A phenylalanine sits on a strand of small ribosomal subunit protein uS5 from Brucella canis, offering an aromatic ring in a site otherwise made of aliphatic, polar and charged side chains. This protein is our target, and we are comparing variants of a 69-residue, three-helix minibinder against it.

Target sequence: MAQRERNREERGREERDSEFVDKLVHINRVAKVVKGGRRFGFAALVVVGDQKGRVGFGHGKAREVPEAIRKATEAAKRDMIFVPLRSGRTLHHDVEGRHGAGKVLLRAAPAGKGIIAGGPMRAVFETLGVQDVVAKSLGSSNPYNMVRATFDALKHQMHPKDIAAQRGIKYSTLQARRHDVVGSEE

Starting binder: HVSESLREFAYLINRLLRTGRASDPVIFRLVEEFLEIAREEGVPELTAEMFEGMSARERVEPVRRYVEQ

Predicted complex (target, then binder):
Amino acid sequence: MAQRERNREERGREERDSEFVDKLVHINRVAKVVKGGRRFGFAALVVVGDQKGRVGFGHGKAREVPEAIRKATEAAKRDMIFVPLRSGRTLHHDVEGRHGAGKVLLRAAPAGKGIIAGGPMRAVFETLGVQDVVAKSLGSSNPYNMVRATFDALKHQMHPKDIAAQRGIKYSTLQARRHDVVGSEE
Amino acid sequence: HVSESLREFAYLINRLLRTGRASDPVIFRLVEEFLEIAREEGVPELTAEMFEGMSARERVEPVRRYVEQ
Repeated sequence: MAQRERNREERGREERDSEFVDKLVHINRVAKVVKGGRRFGFAALVVVGDQKGRVGFGHGKAREVPEAIRKATEAAKRDMIFVPLRSGRTLHHDVEGRHGAGKVLLRAAPAGKGIIAGGPMRAVFETLGVQDVVAKSLGSSNPYNMVRATFDALKHQMHPKDIAAQRGIKYSTLQARRHDVVGSEE
Repeated sequence: HVSESLREFAYLINRLLRTGRASDPVIFRLVEEFLEIAREEGVPELTAEMFEGMSARERVEPVRRYVEQ
């Protein structure tokens, strides 16, 4: 029982790791005050996702860059969200997100538009599996705040069926009232 | 003579570039940090001037070659 459960957990983790892609979004030196004075290390920001709606971010600190990246990657894998995507390509609706001084606006986009986003947000969309989106940073350009604001926005994505259920109407009625996503004809 | 830490860092930069896991601005930053560490270790044969005008892709090869000597 315990041995089989441990083996299943290890296999499941290995399979998840092989399905994930990761991107280094930011790296910077950091100072640490210790008893002997100042020491320098590195902080890394990493985004990880399966390109199928699962995405996470993490930060890690270490004295050497490779270890900081490893720690950030591990942190990202431990705290992931799932984002429902429209047609597997874009967002279901426009949303805003905030974190600290960071503010972002994410807009669904028609097929073929591509990812129009600043570097940190682009990394999130690429690992998430979004292929068409327009994103604007409306606040701080700090990569950590931009990524956290983007995740705040993504957590608010709702499938149209969930929206219909929340409002107590049939999904078919919601679709009949539908106006086109940004860039749609007619 | 380069340290194992500096060698590991050079290989990581190349891997990130080759696999598309870091954008060009991030690669520039990584190379900048690599050069700073090399300077701190007393390996002055690599300077920022040697990389002037190079793209992110162009900068990674000299870094890799340097640690393989």

All structures and outcomes here are computed predictions, judged at the binding interface, and none is measured.

At the start, the binder's first helix lies against target E64, V65 and P66. The following loop meets target D22 to L24, and the second helix crosses target L24, I27, R29 and F42. Each round mutates the best design so far, called the reference.

## Round 1: E8D, I37L and R59Q

Q: Is the variant with E8D, I37L and R59Q predicted to bind the target worse?

A: No, about equally. Binder E8, in the first helix, touches target P66 and pairs with R70, but sits near the like charge of E64. The shorter D8 trades all this for a salt bridge with target R6, while binder R15 picks up target E10. In the second helix, L37 rests on target F42 as isoleucine does, and position 59 stays off the interface. The reference is unchanged.

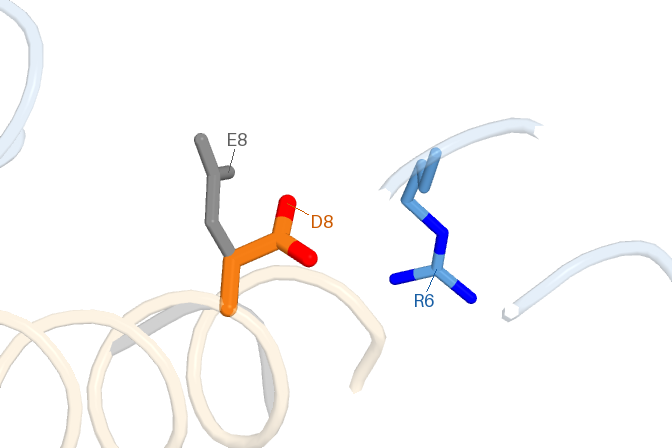
E8D beside target R6, with the old binder laid onto the new pose; in close-ups, old side chains are gray, new ones orange and target residues blue. Each close-up shows one of several predicted models, with close polar atoms joined by dashes; the discussion ignores those that don't recur across predictions.

## Round 2: E33L

Q: What is the expected binding outcome of E33L?

A: Likely improved relative to the reference. Binder E33, in the second helix, lies against target R29 and F42 and forms a salt bridge with that arginine. Leucine keeps F42 and adds target I27, two nonpolar neighbors that plausibly suit it better than they suit a carboxylate. Target R29 finds another partner in binder E36, and the binder's own R29 gains a hydrogen bond to target N28. E33L is carried forward.

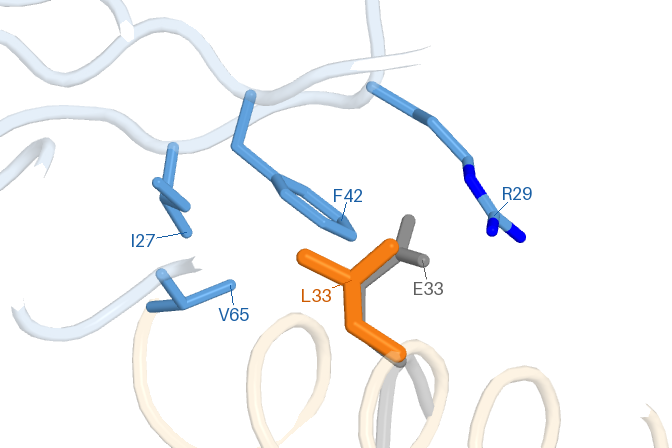
E33L among target I27, R29, F42 and V65.

## Round 3: E8D, R29G and E68N

Q: Would E8D, R29G and E68N tighten or loosen the predicted grip on the target?

A: Loosen it. Binder R29 leans on target I27 and hydrogen-bonds to N28, and glycine does neither. Glycine also tends to destabilize helices. Binder positions 8 and 68 have no lasting contact before or after, so R29G is the likeliest cause, although it is not tested alone. The reference stays.

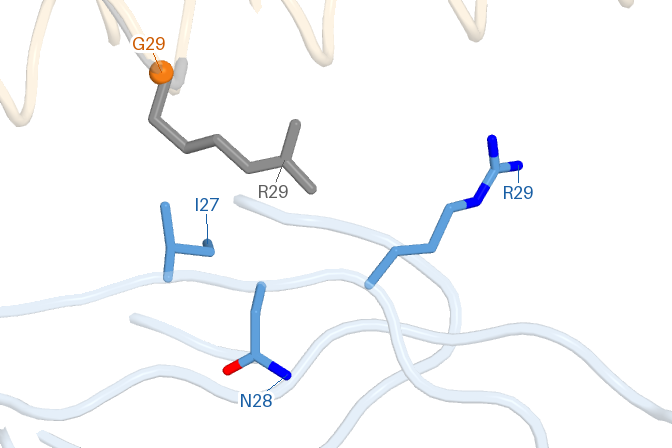
Binder R29G near target I27, N28 and R29.

## Round 4: E8R, R29K and R64M

Q: Should we expect weaker binding with E8R, R29K and R64M?

A: No, slightly better binding is predicted. Reversing the charge at binder position 8 creates a salt bridge with target E64. Binder K29 gives up the hydrogen bond to target N28 but still lies along I27, and binder position 64 remains out of contact. The new charge pair may explain the small gain, but the three effects cannot be separated. All three mutations join the reference.

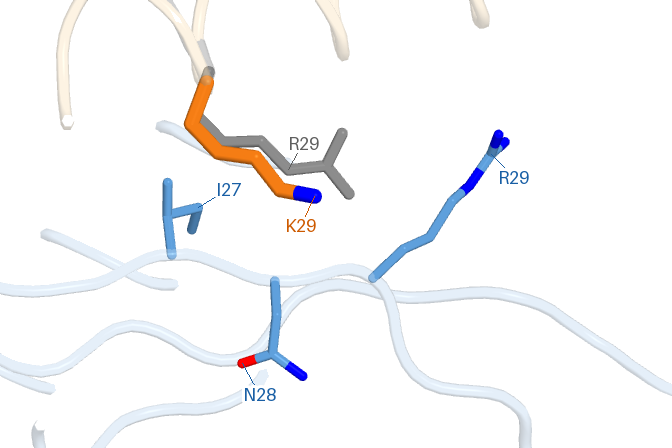
Binder R29K alongside target I27, N28 and R29.

## Round 5: F9V, R21D and L33E

Q: How is binding expected to fare with F9V, R21D and L33E?

A: Likely impaired relative to the reference. In the binder's loop, R21 rests against target D22 and pairs with its charge. D21 keeps the backbone hydrogen bond to target L24 but sets one acid beside another. In the first helix, V9 touches target P66 where F9 touches V65.

Binder E33 recovers its salt bridge with target R29 but loses I27, undoing the favorable change of round 2. Binder L30 also slips off target L24. Any of the three mutations may contribute, and none is kept.

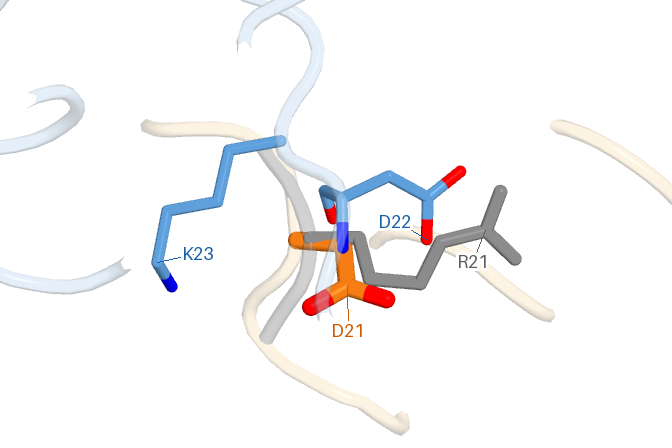
R21D next to target D22 and K23.

## Round 6: S5K

Q: Would S5K tighten or loosen the modelled grip?

A: Neither, likely. Binder S5, early in the first helix, hydrogen-bonds to target E64. Lysine lies against that glutamate without forming a steady salt bridge, so one modest contact seems to replace another. Serine stays.

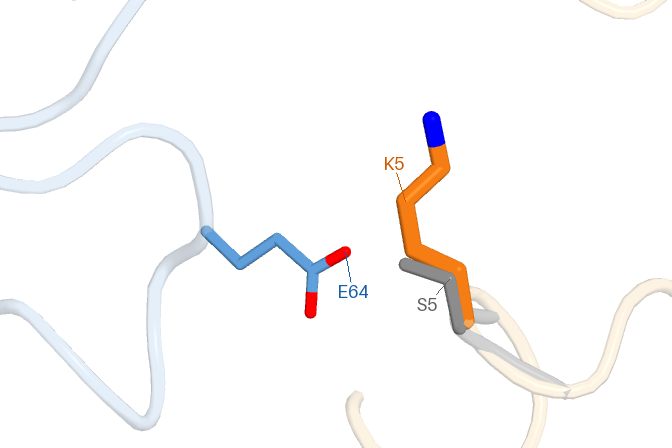
S5K beside target E64.

## Round 7: R8E, N14Y and K29R

Q: Is the variant with R8E, N14Y and K29R computed to bind worse?

A: No, about equally. Binder E8 touches target P66 but faces E64 with a like charge, and binder S5 loses its hydrogen bond there. Meanwhile, binder R29 regains its bond to target N28, and position 14 makes no stable contact either way. The changes may offset each other, or each may simply matter little. The reference holds.

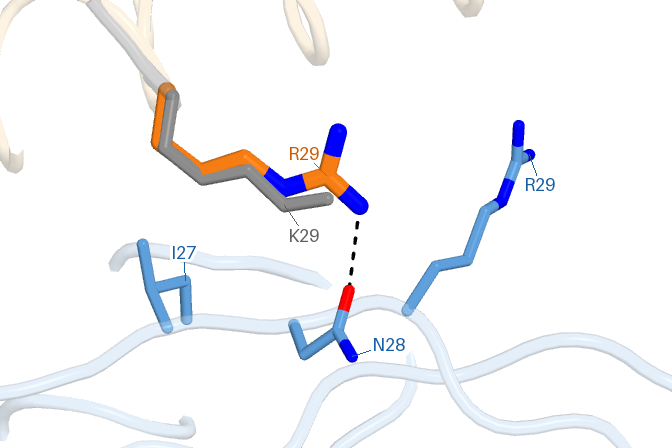
Binder K29R with target I27, N28 and R29.

## Round 8: R39A, P44H and Y66L

Q: What binding outcome is predicted for R39A, P44H and Y66L?

A: Likely an improvement on the reference. These binder positions lie in the second helix, the loop after it and the third helix, respectively. None touches the target consistently before or after, so the contacts do not explain the gain. An effect on the binder's own fold is possible, but that is a guess. All three are carried forward.

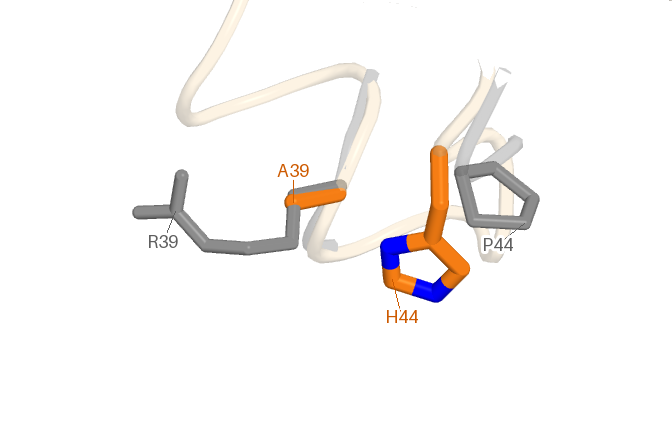
R39A and P44H, with no target residue close enough to draw.

## Round 9: L12T, L17Q and I37V

Q: Would L12T, L17Q and I37V be expected to tighten or loosen the binder's hold?

A: Probably neither. Binder L12 sits against target V65 and P66, whereas the smaller threonine only grazes P66 and I69. Likewise, V37 just brushes target R29 and F42, where isoleucine rests on the ring. Binder position 17 stays out of contact. Binder L33 adds a contact with target R29, while binder K29 loses I27. Lighter packing at positions 12 and 37 appears tolerable, but the reference is unchanged.

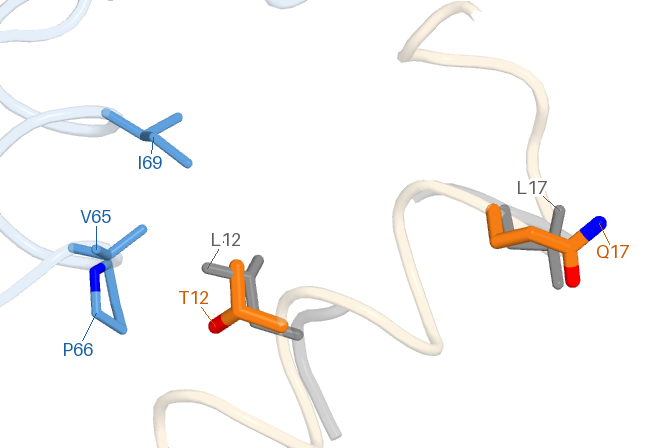
L12T and L17Q, shown with target V65, P66 and I69.

## Round 10: F9M, K29R and I37V

Q: Do F9M, K29R and I37V make predicted binding worse?

A: No, it is about the same. Flexible M9 keeps the phenylalanine's contact with target V65 and also reaches F42, just as V37 draws back from that ring. Binder R29 keeps target I27 and adds the hydrogen bond to N28. Nonpolar contact seems to be redistributed without a net benefit, and the mutations are set aside.

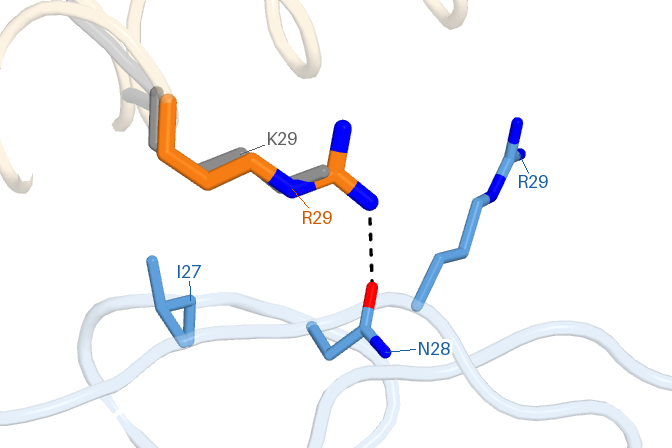
Binder K29R facing target I27, N28 and R29.

## Round 11: G20Y

Q: How should G20Y compare with the reference in modelled binding?

A: Likely comparable. Binder G20, in the loop, hydrogen-bonds to target K23 through its backbone. Tyrosine makes the same bond, and its ring finds no steady partner. A main-chain contact can survive a large change of side chain, which probably explains the tie. Glycine stays.

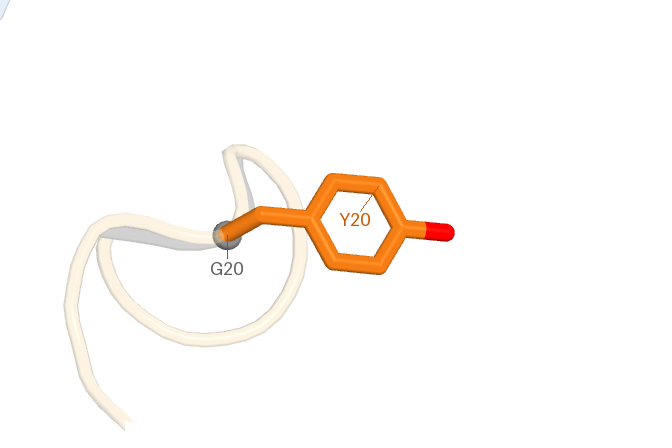
G20Y, with no target residue near enough to be shown.

## Round 12: F9M, I37V and E68N

Q: Would F9M, I37V and E68N strengthen or weaken the computed grip?

A: Most likely neither. Binder M9 again spans target F42 and V65, while V37 only skims target R29 and F42. Position 68, in the third helix, remains off the interface. Binder L12 gains target I69 and binder E40 gains target F40, yet these extra contacts bring no clear advantage. The reference stands.

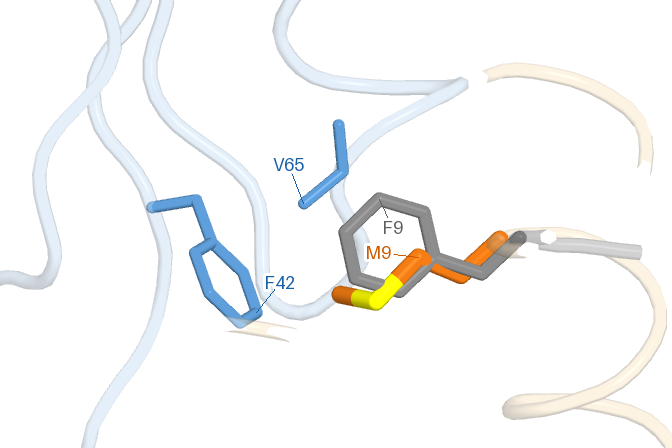
F9M with target F42 and V65.

## Round 13: R21K

Q: Is the R21K variant expected to bind the target worse?

A: No, about equally. Lysine does what arginine does in this loop: it lies against target D22, forms a salt bridge with it and keeps the backbone hydrogen bond to L24. This suggests that either long, positive side chain will serve. The reference keeps arginine.

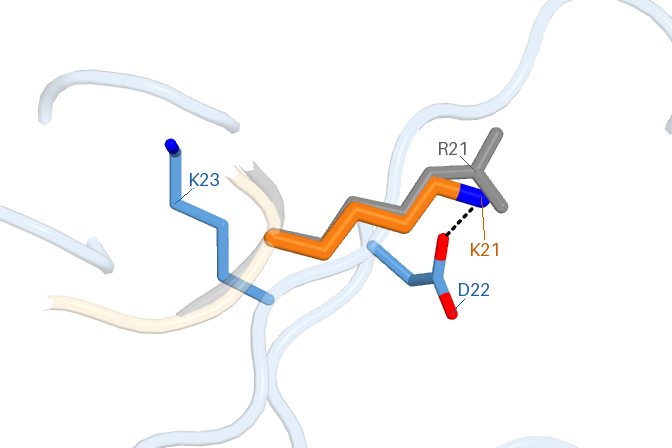
R21K beside target D22 and K23.

## Round 14: L12F, L30M and L33W

Q: What is the binding forecast for L12F, L30M and L33W?

A: Likely impaired, and by a large margin. Binder L33 fits against target I27 and F42, while tryptophan spreads over those two as well as N28, R29 and V65. Its neighbors lose ground. Binder M30 only grazes target L24, I27 and V65, where leucine sits against the first two. Binder I37 leaves target F42, E40 loses its salt bridge with target R29, and K29 swaps packing against target I27 for a hydrogen bond to its backbone. In the first helix, F12 keeps target P66 but exchanges V65 for I69.

The bulky tryptophan may be wedging the second helix away from the strands, though the other two mutations could share the blame. None is kept.

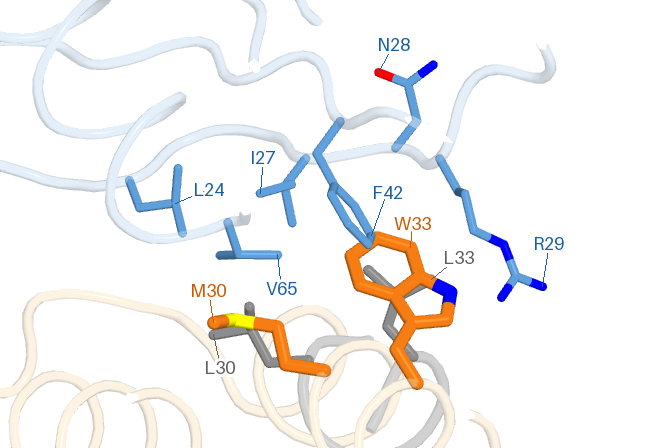
L33W and L30M among target L24, I27, N28, R29, F42 and V65.

## Round 15: K29R, I37L and R59Q

Q: Would K29R, I37L and R59Q tighten or loosen the predicted hold?

A: Neither, it seems. Binder R29 lies on target I27 as lysine does, this time without a bond to N28. Binder L37 preserves the contact with target F42, and position 59 has no steady partner. Elsewhere, binder V26 gains target V25 and binder S5 loses its bond to target E64. Similar side chains appear to do similar jobs here, and the reference stays.

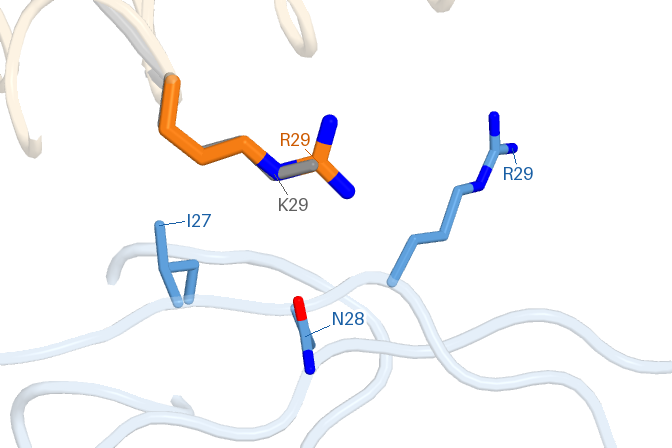
Binder K29R near target I27, N28 and R29.

## What this target wants

The best design overall is the round 8 variant, which is predicted to bind far better than the start. It carries E8R, R29K, E33L, R39A, P44H, R64M and Y66L.

Final binder: HVSESLRRFAYLINRLLRTGRASDPVIFKLVELFLEIAAEEGVHELTAEMFEGMSARERVEPVMRLVEQ

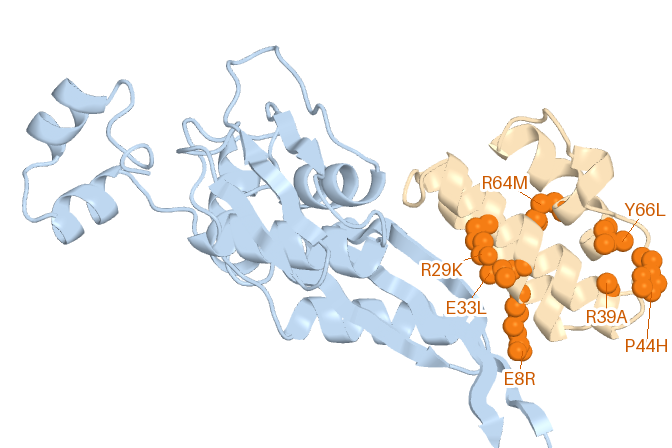
The whole final complex, with the target pale blue, the binder pale orange and the side chains that differ from the start as orange spheres.

The final interface is modelled with confidence, and the predictions favor a nonpolar face on the binder's second helix. Binder V26 and L30 cover target L24, L30 and L33 cover target I27, and L33 and I37 cover target F42. Leucine at position 33 has the clearest support, as the only mutation to help on its own. Position 37 tolerates isoleucine, leucine or valine. On the first helix, F9 and L12 meet target V65 and P66, with methionine tolerated at 9 and threonine at 12.

Around that face, the predictions favor long, charged side chains: arginine or lysine at binder 21 for target D22, and either at binder 29 to lie along target I27. Binder E36 and E40 pair with target R29. Positions 5, 8 and 20 look permissive, and the R8 salt bridge does not persist in the final model. R39A, P44H and Y66L help as a group without steady target contact.

The predictions argue against glutamate at binder 33. On the evidence of combined mutations only, they also disfavor an acid at 21, glycine at 29, and the swap of leucines 12, 30 and 33 for phenylalanine, methionine and tryptophan.